Fitting a nanobody to the tail completion protein gp17

An asparagine on one of the target's helices sits in the middle of this binding site, with hydrophobic side chains and a stretch of loop nearby. The target is the tail completion protein gp17 from Bacillaceae, possibly just one domain of it, and the binder is a nanobody.

Target sequence: MKHIMTAIYQVIDNAHSYKTYQGRASQNGAFPYVVYKLFPVDPTESGRDDYTLEISCWDKGEGTSHGTVVEIAEQVRQSLLDFRLLDEHNLIVATRPSVGYVPDPDELIKRYDVTTTLLTYRR

Starting nanobody: QVQLVESGGGLVQAGDSLRLACAASGITLYFYVTGWFRQAPGKEREYIARIGYMDRNIYYADSVKGRYTISRDNAKNTAYLQMNSLKPEDTANYYCAAGKFNLSGSSEEDYKYWGQGTQVTVSS

Predicted structure:
């Protein structure tokens, strides 16, 4: 669904001030950045297609401060709260997003994930 | 390629109404803060109104509050500024702009994309 892909990039990229990547960051990408992945969920009911949206917010730095990466994750979470998009053929809504810290073996890496499900209803 | 194009300006008399439009391409306005600014000759550009992400958080500057209404038609990817009870001091070049979700939207620095402007002239 090309409309959902275009919309989701804009929603995520517009929520924060850093770089947004689909799938994976570039090898030379500067921290902080955001990566998102969209996965189709196997259909369970006719008339609705579900997609898992996984968003990873990344920063790197010394110390105990997670202020920047937490701020990015909160901005992204807010952009998905009560998200609703009516396009020509579909209504797309997001479930309430969850946010979680993801530990990394590299102590300098700060990562928070924002996860939601996009429910696409045919019109 | 992002483009914002204003239209609907013109010459009107005091007390008249005008509706400005801002048509966007290259971005979906629904996901952006959309603002209107104006600039009279020889003056600084003035913030006058904004409508936020998913049509939330509508705000007006005191100078236009109660007379102007901002809106969007998301099917047409177009923002509007309805201007009522126009006064000669409303004479200016009017600009629409689009900015990111979490910026306040009350200053020029918050907006990344700008239109070229449409002239409104109000005669007494």
């Amino acid at each position: 669904m090309k409309h959902i892909m275009t919309a989701i990039y804009q929603v995520i990229d517009n929520a924060h001030s850093y770089k947004t990547y689909q799938g994976r960051a570039s090898q030379n990408g500067a921290f902080p950045y955001v990566v998102y992945k969209l996965f189709p969920v196997d259909p369970t009911e006719s008339g609705r297609d579900d997609y898992t949206l996984e968003i990873s917010c990344w920063d790197k730095g010394e110390g105990t401060s997670h202020g920047t990466v937490v701020e990015i994750a909160e901005q992204v979470r807010q952009s998905l709260l009560d998200f609703r998009l009516l396009d020509e053929h579909n209504l797309i809504v997001a479930t309430r997003p969850s946010v979680g810290y993801v530990p990394d073996p590299d102590e300098l890496i700060k990562r928070y994930d924002v996860t939601t499900t996009l429910l696409t209803y045919r019109r | 390629q992002v483009q914002l194009v204003e239209s609907g300006g013109g010459l009107v008399q005091a007390g008249d109404s005008l509706r400005l439009a801002c048509a966007a391409s290259g971005i979906t306005l629904y996901f952006y803060v959309t603002g209107w600014f104006r600039q009279a000759p020889g003056k600084e550009r003035e913030y006058i109104a904004r409508i936020g992400y998913m049509d939330r958080n509508i705000y007006y500057a005191d100078s236009v509050k109660g007379r102007y209404t901002i809106s969007r038609d998301n099917a047409k990817n177009t923002a509007y500024l309805q201007m009522n009870s126009l006064k000669p001091e409303d004479t200016a070049n009017y600009y629409c702009a689009a900015g990111k979700f979490n910026l306040s939207g009350s200053s020029e620095e918050d907006y990344k994309y700008w239109g070229q402007g449409t002239q409104v002239t109000v005669s007494s």

All structures and binding effects here are computed, not measured. Residues are numbered sequentially along each chain, without an antibody numbering scheme. Each trial mutates the incumbent, the best nanobody so far, usually in its binding loops, CDR1, CDR2 and CDR3.

Problem: In trial 1, will the target be bound less tightly after R to Y at position 56?

Solution: Yes, far less tightly, by prediction. R56, in CDR2, donates a hydrogen bond to the backbone of target L81, and the variant has no reliable pose. Tyrosine probably cannot reproduce the reach of arginine's flexible, charged tip.

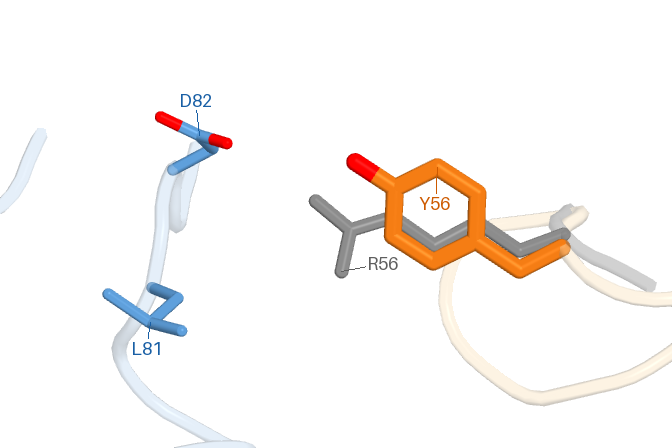
R to Y at position 56 is overlaid on the incumbent's pose near target L81 and D82, with the old side chain gray, the new one orange and target residues blue. Each close-up shows one of several predicted models, with close polar atoms joined by dashes; the description keeps to bonds found in a majority of the models.

Problem: How does the trial 2 variant, F to K at position 31, fare against the incumbent?

Solution: It is predicted to fare far worse. F31, in CDR1, nestles among target A7, Q10, V11, F83 and L85, while its backbone hydrogen-bonds to target N14. The lysine variant cannot be placed with confidence, plausibly because burying a charge in this largely hydrophobic patch is costly.

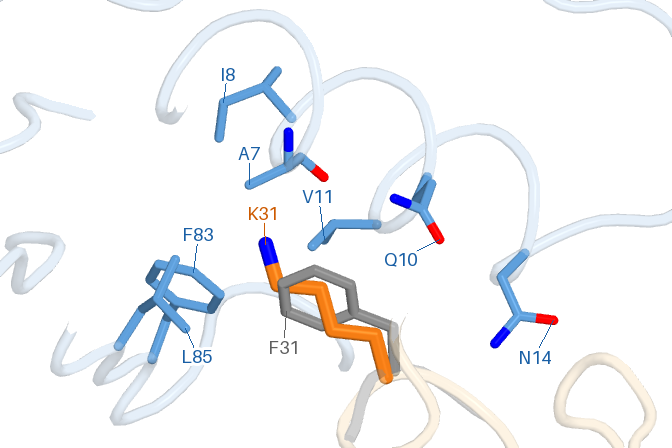
F to K at position 31 is overlaid on the incumbent's pose near target A7, V11, F83 and L85.

Problem: Should we expect trial 3, Y to W at position 53, to boost binding?

Solution: No, a steep decline is predicted. Y53, in CDR2, rests against target S79 and hydrogen-bonds to its backbone. Tryptophan is bulkier and lacks the hydroxyl, either of which could explain why no dependable pose emerges.

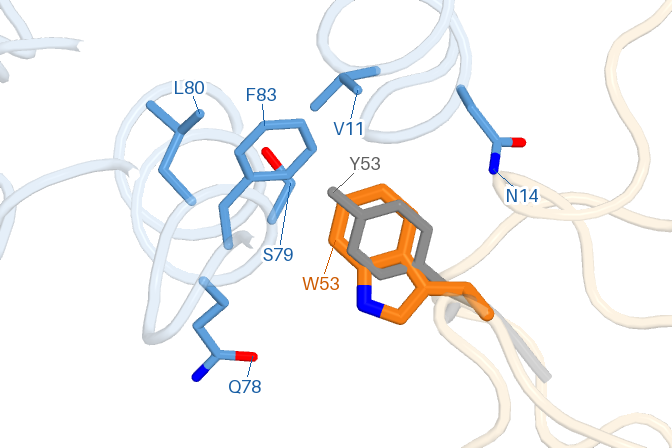
Y to W at position 53 is shown with target V11, S79 and F83.

Problem: Will the grip loosen in trial 4, with I to F at position 27 and G to Y at position 99?

Solution: Yes, the predicted grip is far looser. I27 in CDR1 only grazes target Q10, as G99 in CDR3 does target N14. The variant's placement is uncertain. Added bulk may disturb the loops, but neither mutation can be blamed alone.

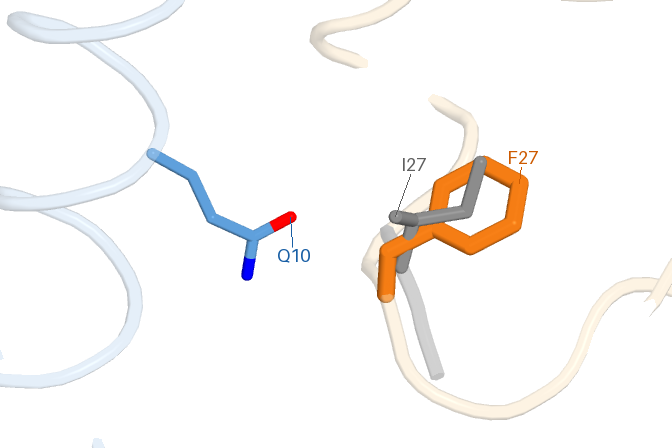
I to F at position 27 is overlaid on the incumbent's pose beside target Q10.

Problem: How does trial 5 compare, with I to Y at position 27 and F to D at position 31?

Solution: It fares far worse in the prediction, and no trustworthy pose results. Aspartate puts a charge where F31 meets the hydrophobic patch, echoing the lysine trial, though the new ring at position 27 may also contribute.

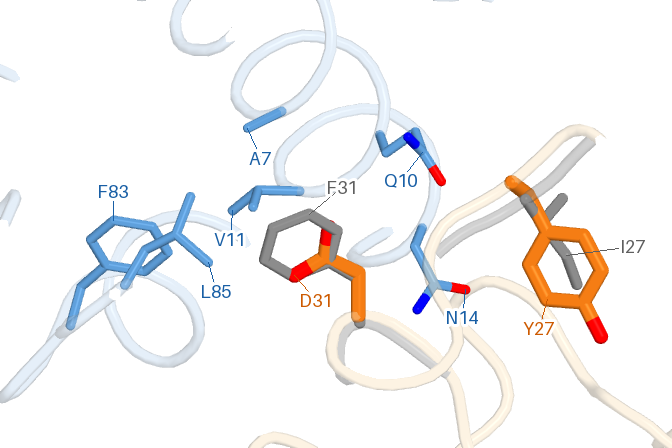
I to Y at position 27 and F to D at position 31 are overlaid on the incumbent's pose near target Q10, V11 and F83.

Problem: Is a boost likely from trial 6, M to F at position 54?

Solution: No, expect a large decline. M54, in CDR2, lies against target F83, and the variant finds no convincing pose. Flexible methionine may mold itself to that surface in a way a rigid ring cannot.

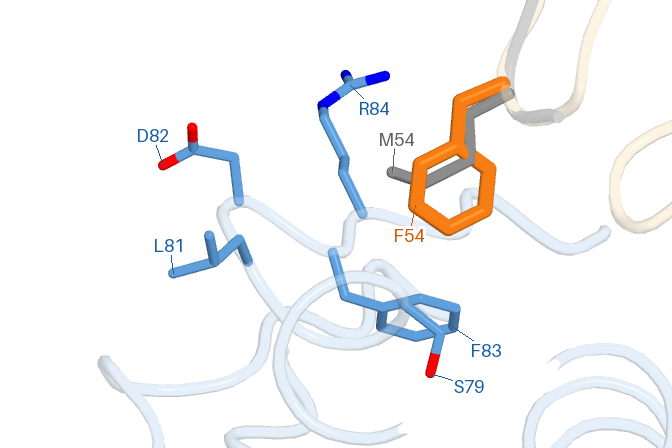
M to F at position 54 is overlaid on the incumbent's pose near target D82, F83 and R84.

Problem: Will binding weaken in trial 7, with F to L at position 31 and Y to F at position 32?

Solution: No, it is predicted to tighten, and this variant becomes the incumbent. L31 keeps the contacts with target A7, Q10, V11, F83 and N14 but gives up L85. F32, also in CDR1, leans on target N14 as tyrosine did. These contacts do not explain the gain, and neither mutation can take sole credit.

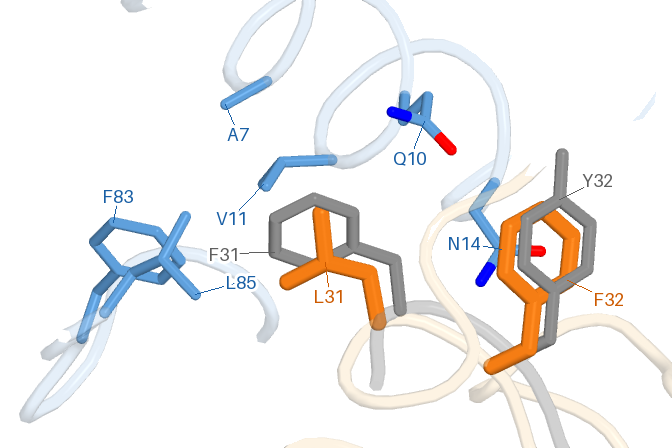
F to L at position 31 and Y to F at position 32 are shown with target A7, V11, N14 and F83.

Problem: How does trial 8, F to W at position 32, measure up?

Solution: It is predicted to fare better and is carried forward. W32 still covers target N14 and adds a hydrogen bond to target Q10, while binder F101 loses touch with target Q78. Tryptophan's ring NH, a donor that phenylalanine lacks, probably accounts for the gain.

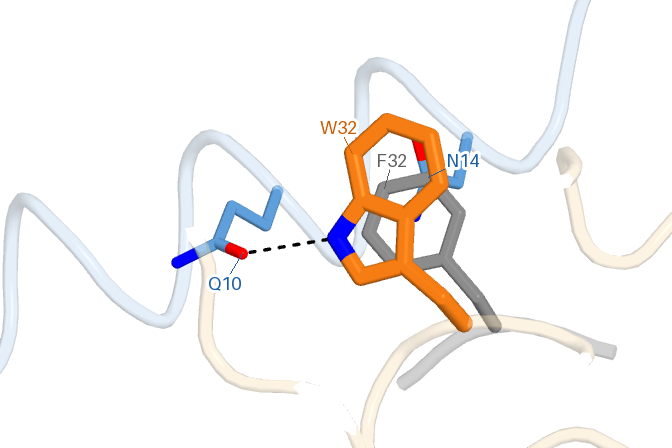
F to W at position 32 is shown with target Q10 and N14.

Problem: Should trial 9, L to R at position 31, strengthen binding?

Solution: No, expect much weaker binding. Leucine's fit against target A7, V11 and F83 gives way to an unresolved pose. As with lysine and aspartate, the patch appears to reject charge.

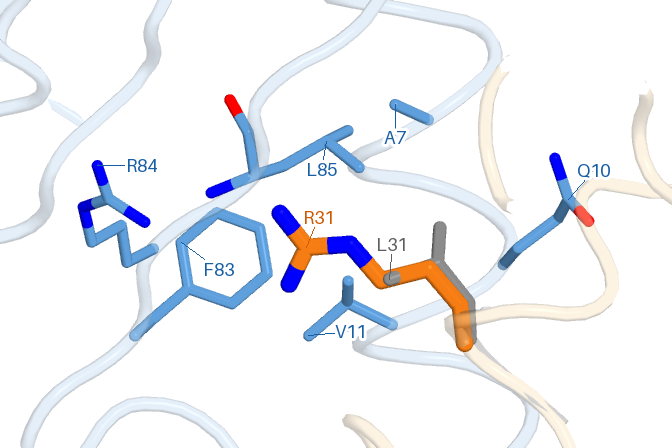
L to R at position 31 is overlaid on the incumbent's pose near target A7, V11 and F83.

Problem: Will the target be held less tightly in trial 10, which repeats M to F at position 54 on the current incumbent?

Solution: Yes, far less tightly, the prediction says. Replacing the methionine against target F83 again leaves no credible pose, so the CDR1 mutations do not seem to make a ring acceptable here.

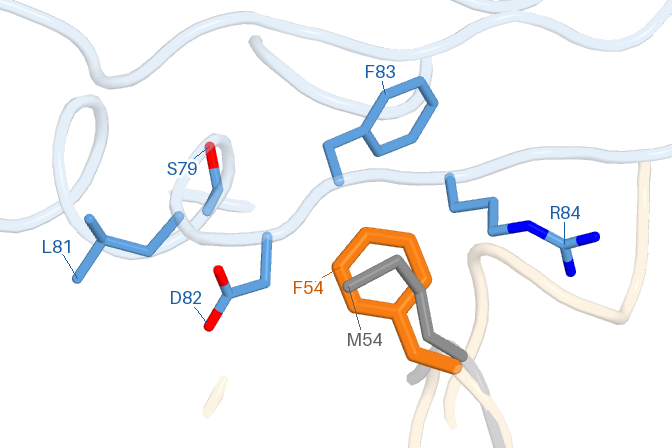
M to F at position 54 is overlaid on the incumbent's pose near target L81, F83 and R84.

Problem: How does trial 11 fare, with Y to L at position 53 and N to H at position 102?

Solution: Its predicted binding is far worse. L53 trades target V11 for N14 and A15, and still touches S79 without the backbone hydrogen bond. In CDR3, H102 loses asparagine's bond to the backbone of target A15 and merely brushes target S17. Binder T28 also loses its bonds to target Q10. A new salt bridge from binder R56 to target D82 apparently cannot compensate, and the two mutations' effects cannot be separated.

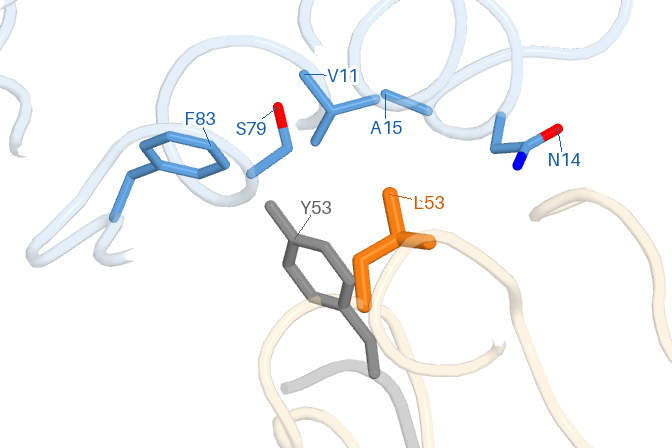
Y to L at position 53 is shown with target N14, A15 and S79.

Problem: Should we expect a boost from trial 12, Y to L at position 30?

Solution: No, expect a decline. Y30, in CDR1, hydrogen-bonds to the backbone of target R84 and lies against target L85, whereas leucine hardly reaches either. Binder M54 gains contact with target R84, but binder T28 loses its side-chain bond to target Q10. Leucine seems too short, and it lacks the hydroxyl.

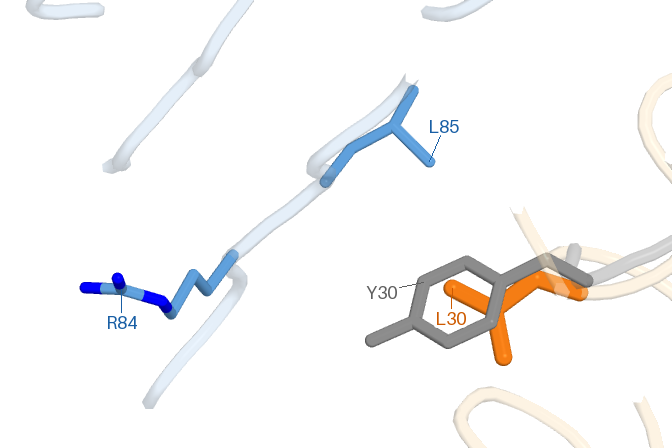
Y to L at position 30 is shown with target R84 and L85.

Problem: Will binding be looser in trial 13, after Y to R at position 30?

Solution: Yes, it is predicted to be looser. Arginine also only skims target R84 and L85, while binder M54 again picks up R84. Length alone seems insufficient, since tyrosine supplies both a flat surface and a well-placed hydroxyl.

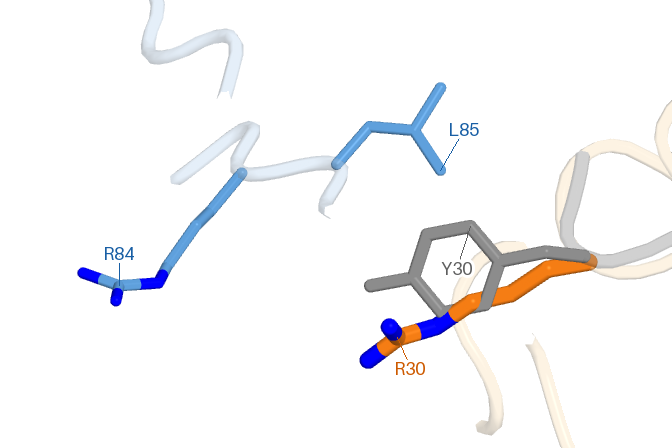
Y to R at position 30 is shown with target R84 and L85.

Problem: How does trial 14, W to L at position 32, compare with the incumbent?

Solution: It is predicted to fare far worse. Leucine still touches target N14 but cannot hydrogen-bond to target Q10. Binder T28 loses its side-chain bond to Q10 too, and binder L31 its backbone bond to N14, suggesting that a ring at position 32 steadies the whole loop.

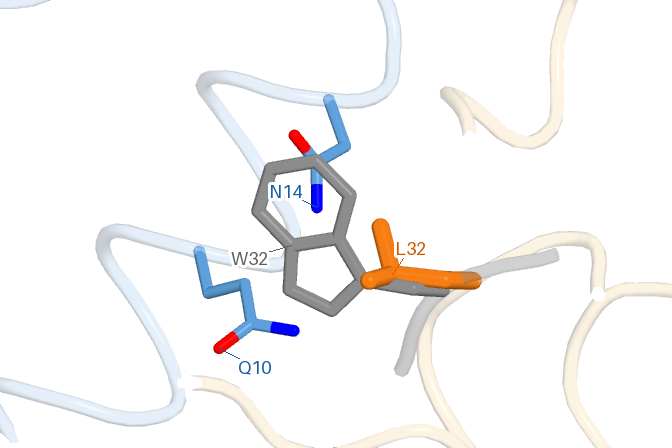
W to L at position 32 is shown with target Q10 and N14.

Problem: Is a gain likely from trial 15, with W to K at position 32 and F to H at position 101?

Solution: No, expect a sharp drop. W32 engages target Q10 and N14, and F101 in CDR3 covers target N14, A15 and S79. With both replaced by more polar residues, the pose is doubtful. Lost packing around N14 is a plausible cause, though neither mutation is isolated.

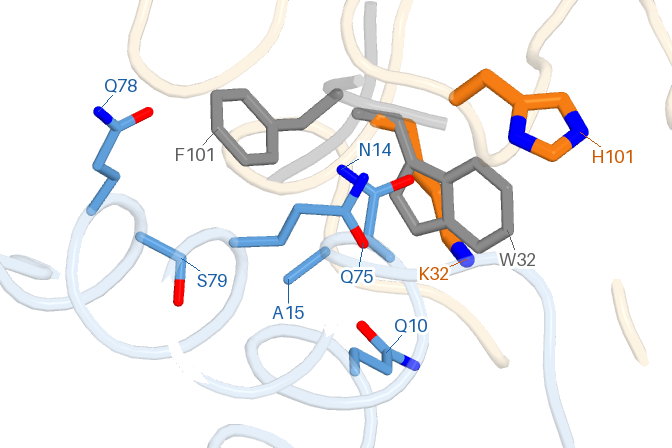
W to K at position 32 and F to H at position 101 are shown with target Q10, N14, A15 and S79.

Problem: Will the hold weaken in trial 16, after Y to S at position 53?

Solution: Yes, greatly, by prediction, and no firm pose remains. Serine keeps a hydroxyl but is presumably too short to touch target V11 or bond to the backbone of target S79. Taken with the tryptophan and leucine variants, this suggests a need for both tyrosine's shape and its hydroxyl.

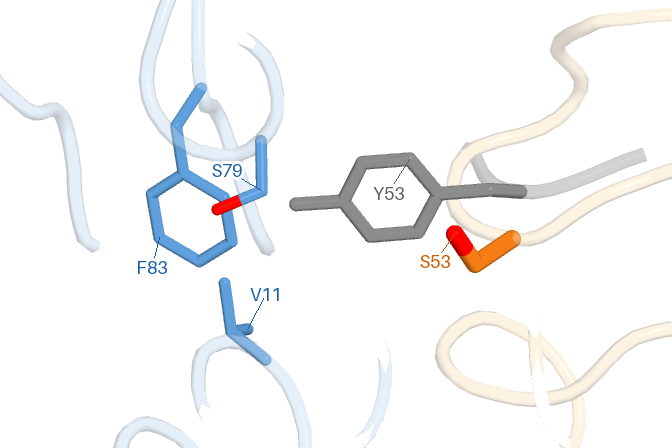
Y to S at position 53 is shown with target V11, S79 and F83.

Problem: How does trial 17 fare, with M to H at position 54 and N to Y at position 102?

Solution: It is predicted to fare far worse, with no settled pose. Rings replace both the methionine against target F83 and the asparagine bonded to the backbone of target A15. Either could be responsible, although the result agrees with the earlier trouble with a ring at position 54.

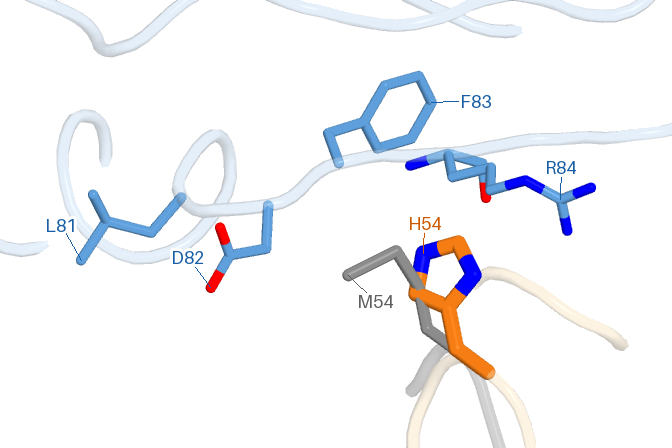
M to H at position 54 is overlaid on the incumbent's pose near target D82, F83 and R84.

Problem: Should we expect trial 18, T to I at position 28, to boost binding?

Solution: Yes, a boost is predicted, and the mutation is kept. In CDR1, I28 gives up threonine's side-chain hydrogen bond to target Q10, retains the backbone one, and settles against target A7 and Q10. Binder L31 leaves Q10, while F101 gains target V11 and N102 gains target H16 and a backbone bond to target N14. The added hydrophobic contact and closer CDR3 fit probably outweigh the losses.

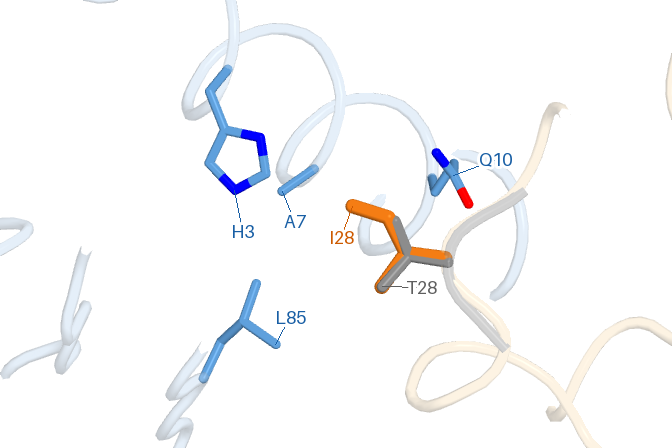
T to I at position 28 is shown with target H3, A7, Q10 and L85.

This variant is the best overall, with a confidently modelled interface and far better predicted binding than the start. It carries T to I at position 28, F to L at position 31 and Y to W at position 32, reached by way of F.

Final nanobody: QVQLVESGGGLVQAGDSLRLACAASGIILYLWVTGWFRQAPGKEREYIARIGYMDRNIYYADSVKGRYTISRDNAKNTAYLQMNSLKPEDTANYYCAAGKFNLSGSSEEDYKYWGQGTQVTVSS

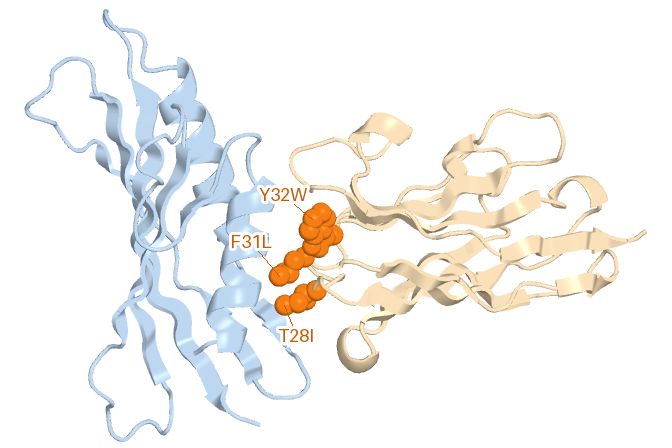
The final complex has the target in pale blue and the binder in pale orange, with side chains that differ from the start as orange spheres.

The predictions favor a CDR1 that lays hydrophobic side chains along the target's helix: isoleucine at 28 against target A7 and Q10, leucine at 31 against target A7, V11 and F83, and tryptophan at 32 covering target N14 while bonding to Q10. They also favor keeping binder Y30, Y53 and R56, which reach the target backbone at R84, S79 and L81, and flexible M54 against target F83.

In the final model, binder K100 forms a salt bridge with target D13, F101 and N102 close around target N14 and A15, and framework N74 bonds to the backbone of target L86, though none of these is tested alone. The predictions argue against charge at binder position 31, rings at 54, loss of the ring at 32, and replacing the side chains at 30, 53 and 56 that bond to the target's backbone.